Client: The site on this bacterial DUF4326 domain-containing protein is mostly helical, with greasy side chains interspersed among charged and polar ones. How does a nanobody cover the former without burying the latter unpartnered?

The target is: MPQTKVVNVNRDQYDVYIGRGSIWGNPFRIGVDGTRKEVIDKYRIYLENNEKLLYHLQTLRGKRLGCYCKPKDCHGDVIVNTLNNVLGI

The starting nanobody is: QVQLQESGGGLVQPGGSLRLSCAASGSISSTATRGWYRQAPGKQRELVAAILSPRVPIYADSVKGRFTISRDNAKNTVYLQMNSLKPEDTAVYYCTAAELRSNIKYWGQGTQVTVSS

Predicted complex (target, then binder):
């Protein structure tokens, strides 16, 4: 199974969009809810407590996750790390 | 350091049941992801079931409806109840624990499950 990864929608083909407007989007905004690092940390806690998102997380396994963020860090890195810790071999 | 120990494997006839246990030693968060993987001879290791933090179970399609994962946080133990076993379930079963903050995944040594008439 290929590894799940985050790709930039402007630079690469993707399978699933995870940015704003999707169920995967980060509800925390840089500048309003904290720094980039802080909003990513808030997303981690949000995801860990969102049973519906966690239930659907397996559908992302092995897919290219499209976002505008890369090469900067983003909530997609939280998703990938979660999948790699559970579903990676 | 976390150590995982599987038990409950063995030989069973097709249609039978087994219950695997995986006790963890050391400090592991109650929100850590716990899982079971299996590897048949000559095949790649594959996910069987996992409990995502803290209560979301997921299953491989091949075992849905037959296997049930559960956890007992007081005993720091996860279980895999395997019902309606088939010869294709024959494999070494490994338990895992993963903590998202540390990006570290721990593996047990494995327990053999053999389903044969």

Consultant: We can follow mutations in the binder, comparing each candidate with the incumbent, the best design so far. All structures and binding effects here come from a model's calculations, not from measurement. Numbering is sequential along each chain, rather than by an antibody scheme.

Client: What does R55Y/V56L do in CDR2?

Consultant: It comes out behind in the prediction. Binder V56 rests against target E51, L54 and Y55, while R55 only grazes E51. The candidate has no reliable pose, and neither mutation can be blamed individually.

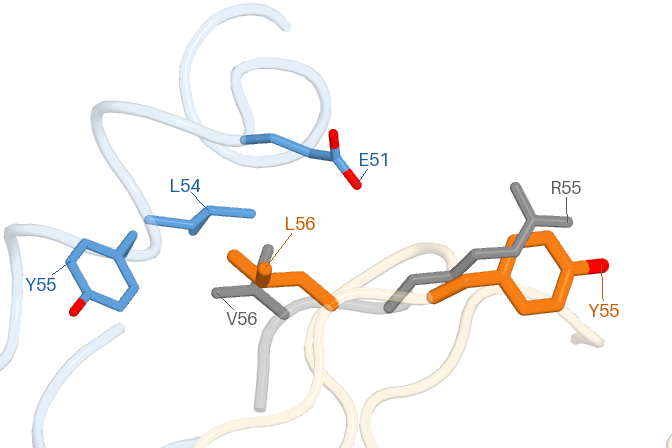
R55Y/V56L near target E51, L54 and Y55, with old side chains gray, new ones orange and target residues blue. The close-ups each come from a single predicted structure, whose polar contacts are dashed; the text follows the consensus of the predictions, so the two can differ.

Client: And R101S, in CDR3?

Consultant: It is predicted to be tolerated, with no clear gain. Arginine lies against target R44, positive beside positive, whereas serine hardly reaches it. Reduced repulsion may be offset by lost packing. The incumbent stays.

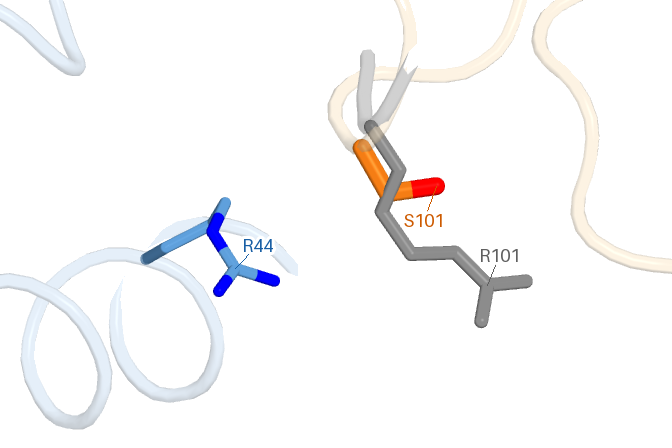
R101S beside target R44.

Client: Suppose R101S is paired with a CDR2 change, as I58L/R101S?

Consultant: That is predicted to strengthen binding, and becomes the incumbent. Leucine keeps isoleucine's contact with target Q58 but leaves L87, while binder L47 takes over target I89 from binder Y37 and R45. Since R101S alone is neutral, leucine's shape probably matters, alone or in combination.

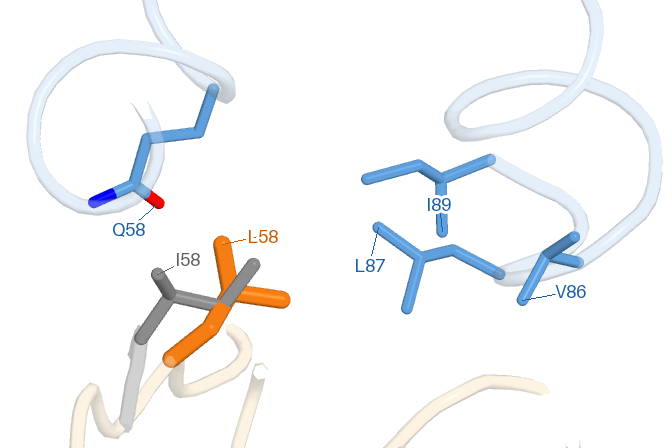
I58L among target Q58, V86, L87 and I89.

Client: What about L100E in CDR3?

Consultant: The prediction is that it severely weakens binding. Leucine nestles among target L47, E48, T82 and V86; with glutamate, no dependable pose emerges. A negative charge presumably suits neither the greasy neighbors nor the acidic one.

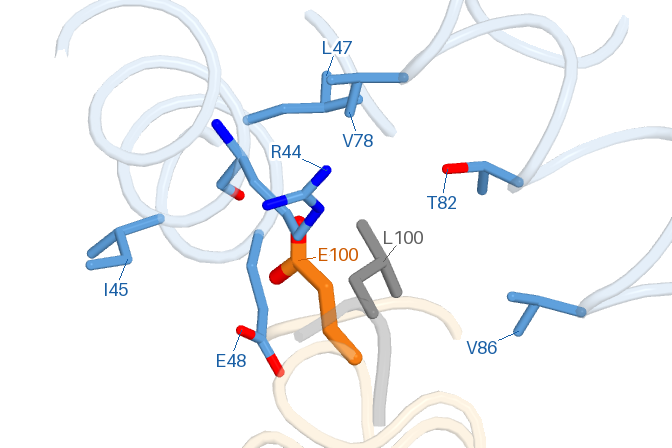
L100E laid onto the earlier pose, with target R44, L47, E48, T82 and V86.

Client: And E99Y, next door?

Consultant: It comes out far ahead in the prediction and is carried forward. Both side chains merely brush target E48, but binder L100 gains a backbone hydrogen bond to E48, and binder S101 and L58 reach target I45 and I89, respectively. Removing an acid near an acid may help the loop settle.

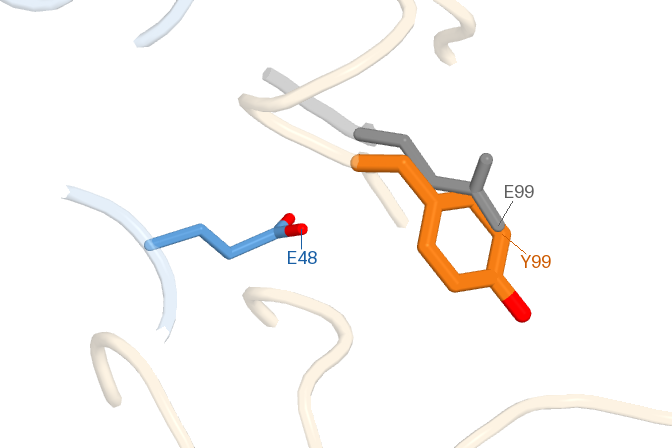
E99Y near target E48.

Client: How does L58A fare?

Consultant: It is far inferior by the score. Leucine lies against target Q58 and I89, and the alanine candidate lacks a trustworthy pose. A lone methyl group is probably too short to fill that space.

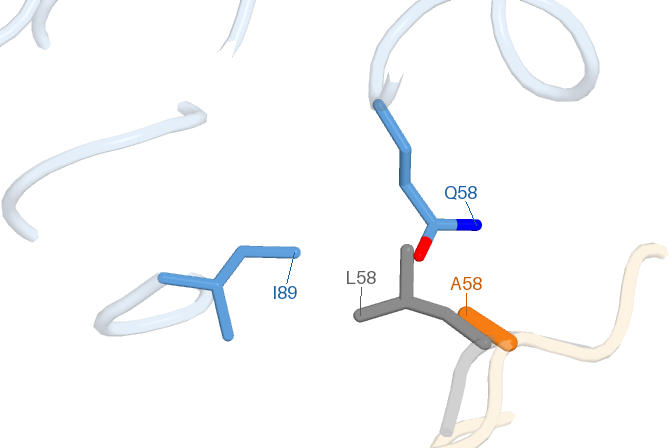
L58A with target Q58 and I89.

Client: What happens with L100I?

Consultant: It is predicted to be advantageous, giving a new incumbent. Isoleucine retains the backbone hydrogen bond to target E48 and contact with E48 and T82, though not V86. Binder T31 now meets E48 too. The branched, still nonpolar shape may seat the loop better.

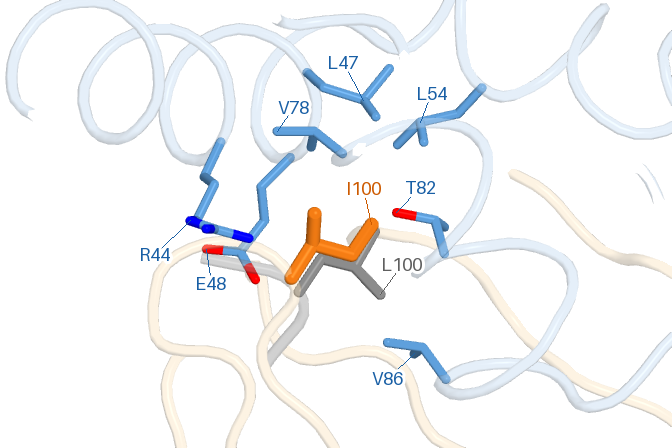
L100I among target L47, E48, T82 and V86.

Client: Back in CDR2, what about P54Y?

Consultant: This candidate falls behind in the prediction. Proline skims target E51, and tyrosine only skims E51 and N49. The contacts explain little; perhaps the loop misses proline's rigidity.

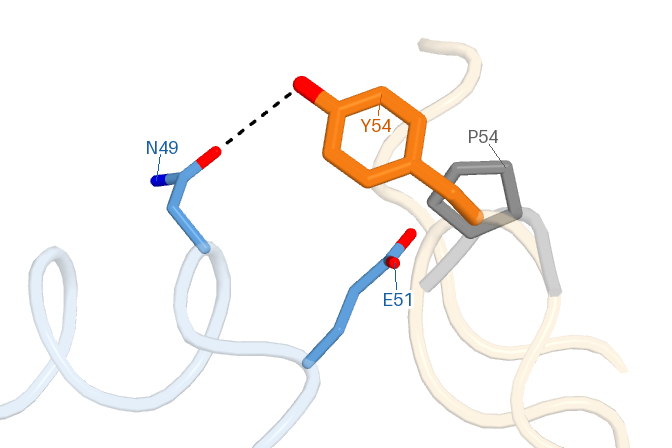
P54Y near target N49 and E51.

Client: And T31S in CDR1?

Consultant: The score is essentially level, so T31 stays. Serine still sits against target E48 and adds a hydrogen bond to it. Such a bond may bring little when it merely replaces one to water.

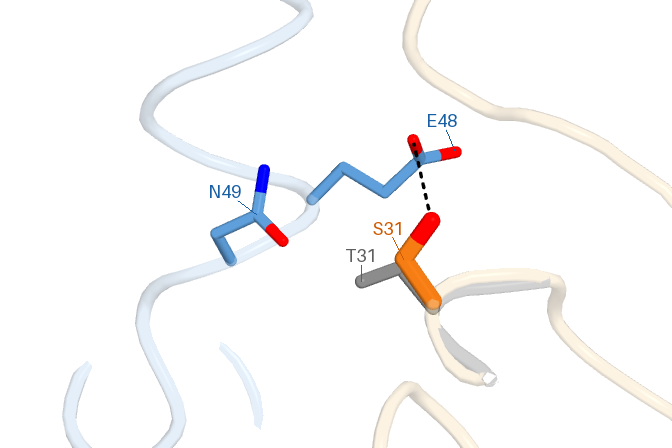
T31S beside target E48 and N49.

Client: What does Y99G do?

Consultant: It is predicted to be highly damaging. Neither residue makes much direct contact, yet binder T31 loses target E48, and binder S101 loses both target I45 and its backbone bond to E48. Glycine also lacks charge, so removing the acid seems insufficient: tyrosine probably supports the loop's shape.

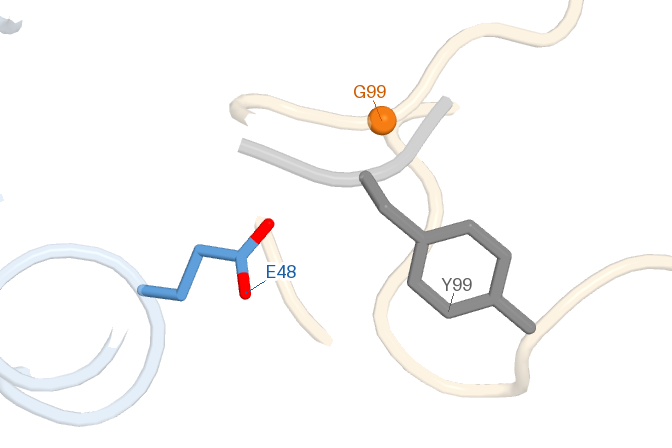
Y99G near target E48.

Client: How about V56T?

Consultant: Predicted binding weakens. Valine touches target E51, L54 and Y55, whereas threonine keeps only Y55. The two are similar in size, so swapping a methyl for a hydroxyl likely suits this partly greasy patch poorly.

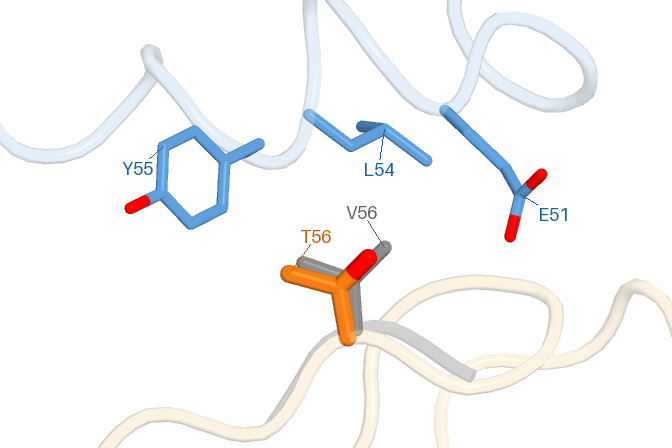
V56T with target E51, L54 and Y55.

Client: And S101T?

Consultant: It is inferior by the score. Serine touches target I45 and hydrogen-bonds to E48 through both backbone and side chain. Threonine lies against R44, I45 and E48 but makes neither bond. That loss may outweigh the added packing and a new bond from binder T31 to E48.

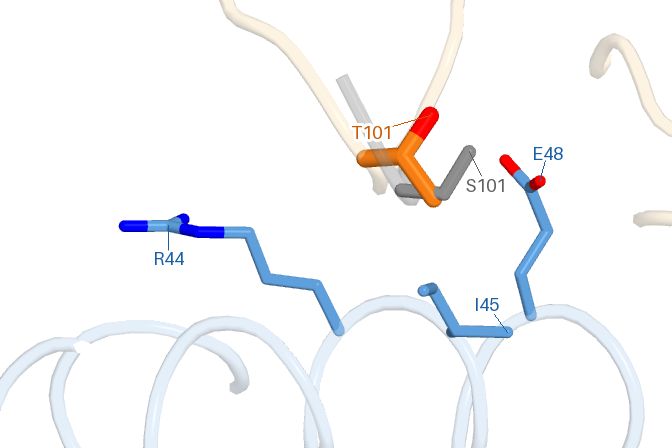
S101T among target R44, I45 and E48.

Client: What about S53K/K105I, spanning CDR2 and CDR3?

Consultant: The pair comes out far behind in the prediction. Binder K53 keeps serine's bond to the target E48 backbone and adds contact with E51 and L54. Binder I105 touches target V86 but cannot reproduce lysine's bonds to the N85 and V86 backbone. That is a plausible cause, though neither mutation is isolated.

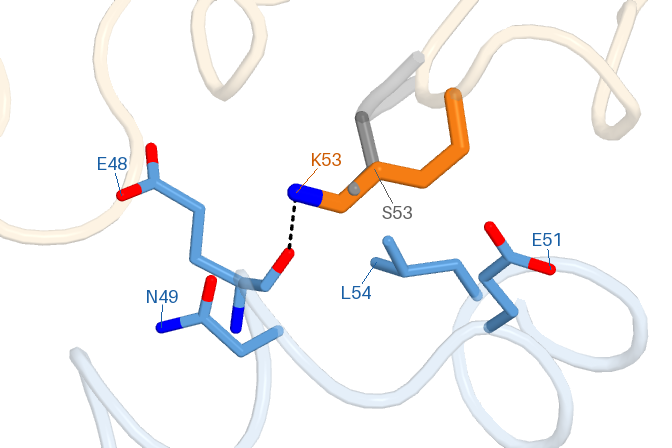
S53K near target E48, N49, E51 and L54.

Client: And L58I/S101Y?

Consultant: Together they are predicted to weaken binding greatly. The pose shifts: binder I58 regains target L87, and Y101 meets target R44 and bonds to E48, but binder positions 100 and 101 lose their backbone bonds to E48. The large ring might displace CDR3, although reverting position 58 could also contribute.

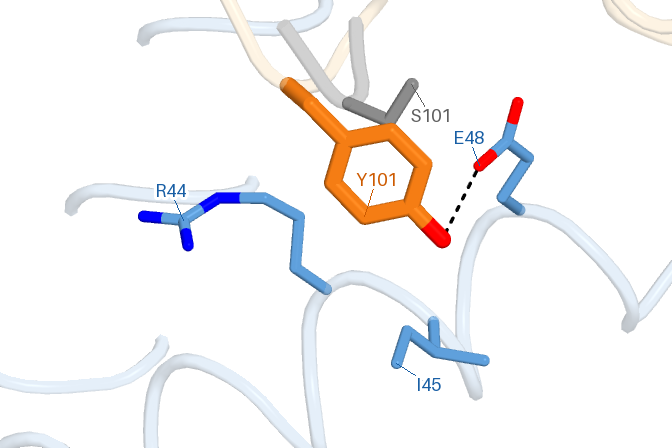
S101Y with target R44, I45 and E48, the old binder laid onto the new pose.

Client: What does T33I do in CDR1?

Consultant: It is superior by the score and becomes the incumbent. Threonine scarcely reaches target L87, while isoleucine settles against it, plausibly a better nonpolar match. CDR2 adjusts too, with binder S53 switching its hydrogen bond from target E48 to E51.

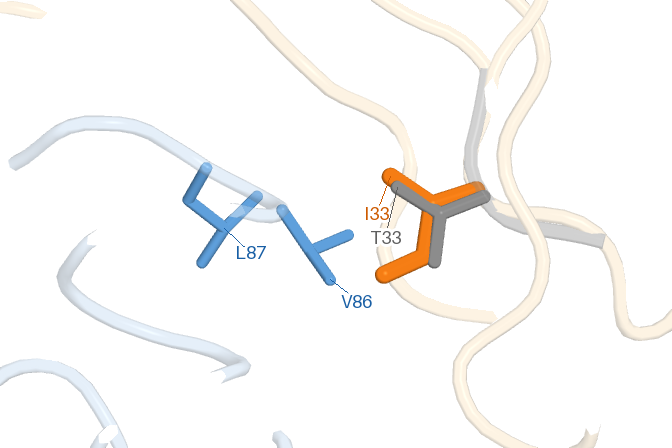
T33I beside target V86 and L87.

Client: How about S101V?

Consultant: It is predicted to make little difference, so serine stays. Valine touches target R44, I45 and E48, losing the side-chain bond to E48 but keeping the backbone one. Threonine loses both, suggesting that the backbone bond matters more than the hydroxyl, though the incumbents differ.

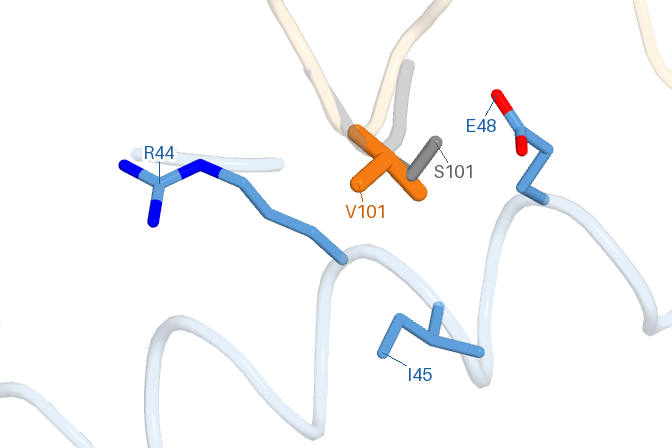
S101V among target R44, I45 and E48.

Client: And S53F/S102T?

Consultant: This pair comes out ahead in the prediction and is kept. Binder F53 gives up serine's bond to target E51 and lies against N49, while binder P54 now meets E51. Position 102 has no lasting target contact either way. The ring's packing may help, but the two contributions cannot be separated.

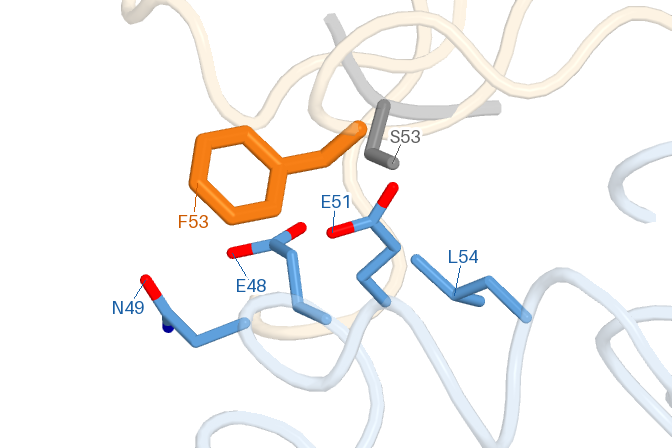
S53F near target E48, N49, E51 and L54.

Client: Which design is best overall?

Consultant: The one carrying T33I/S53F/I58L/E99Y/L100I/R101S/S102T. It is far superior to the start by the score, with a confidently modelled interface.

Its sequence is: QVQLQESGGGLVQPGGSLRLSCAASGSISSTAIRGWYRQAPGKQRELVAAILFPRVPLYADSVKGRFTISRDNAKNTVYLQMNSLKPEDTAVYYCTAAYISTNIKYWGQGTQVTVSS

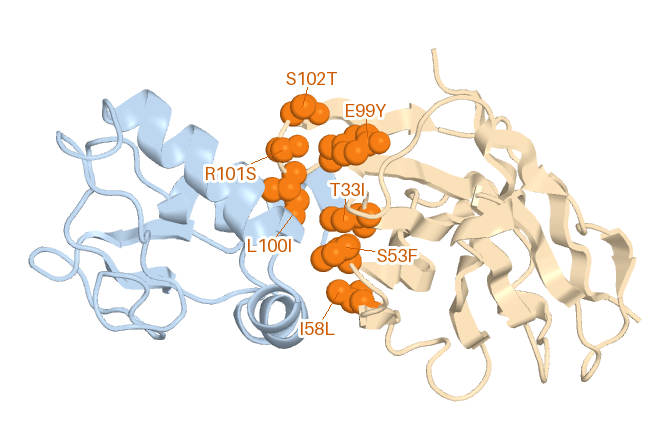
The final complex, with the target pale blue, the binder pale orange and side chains that differ from the start as orange spheres.

Client: So what does this target want from a binder?

Consultant: The predictions favor well-fitted nonpolar side chains: binder I100 against target L47 and T82, I33 against L87, L58 against Q58 and I89, and V56 against Y55. They favor tyrosine at binder 99 and proline at 54, perhaps for loop shape, and accept phenylalanine at 53.

The polar anchors are hydrogen bonds from the binder backbone at 100 and 101 to target E48, from binder Y37 and K105 to the target backbone around V86, and from binder N103 to target N81. Serine or valine serves at 101.

In the binder, the predictions argue against acids at 99 or 100, glycine at 99, alanine at 58, tyrosine at 54, and threonine at 56 or 101. Tyrosine at 101 and losing K105 are also suspect, though each appears only alongside another mutation.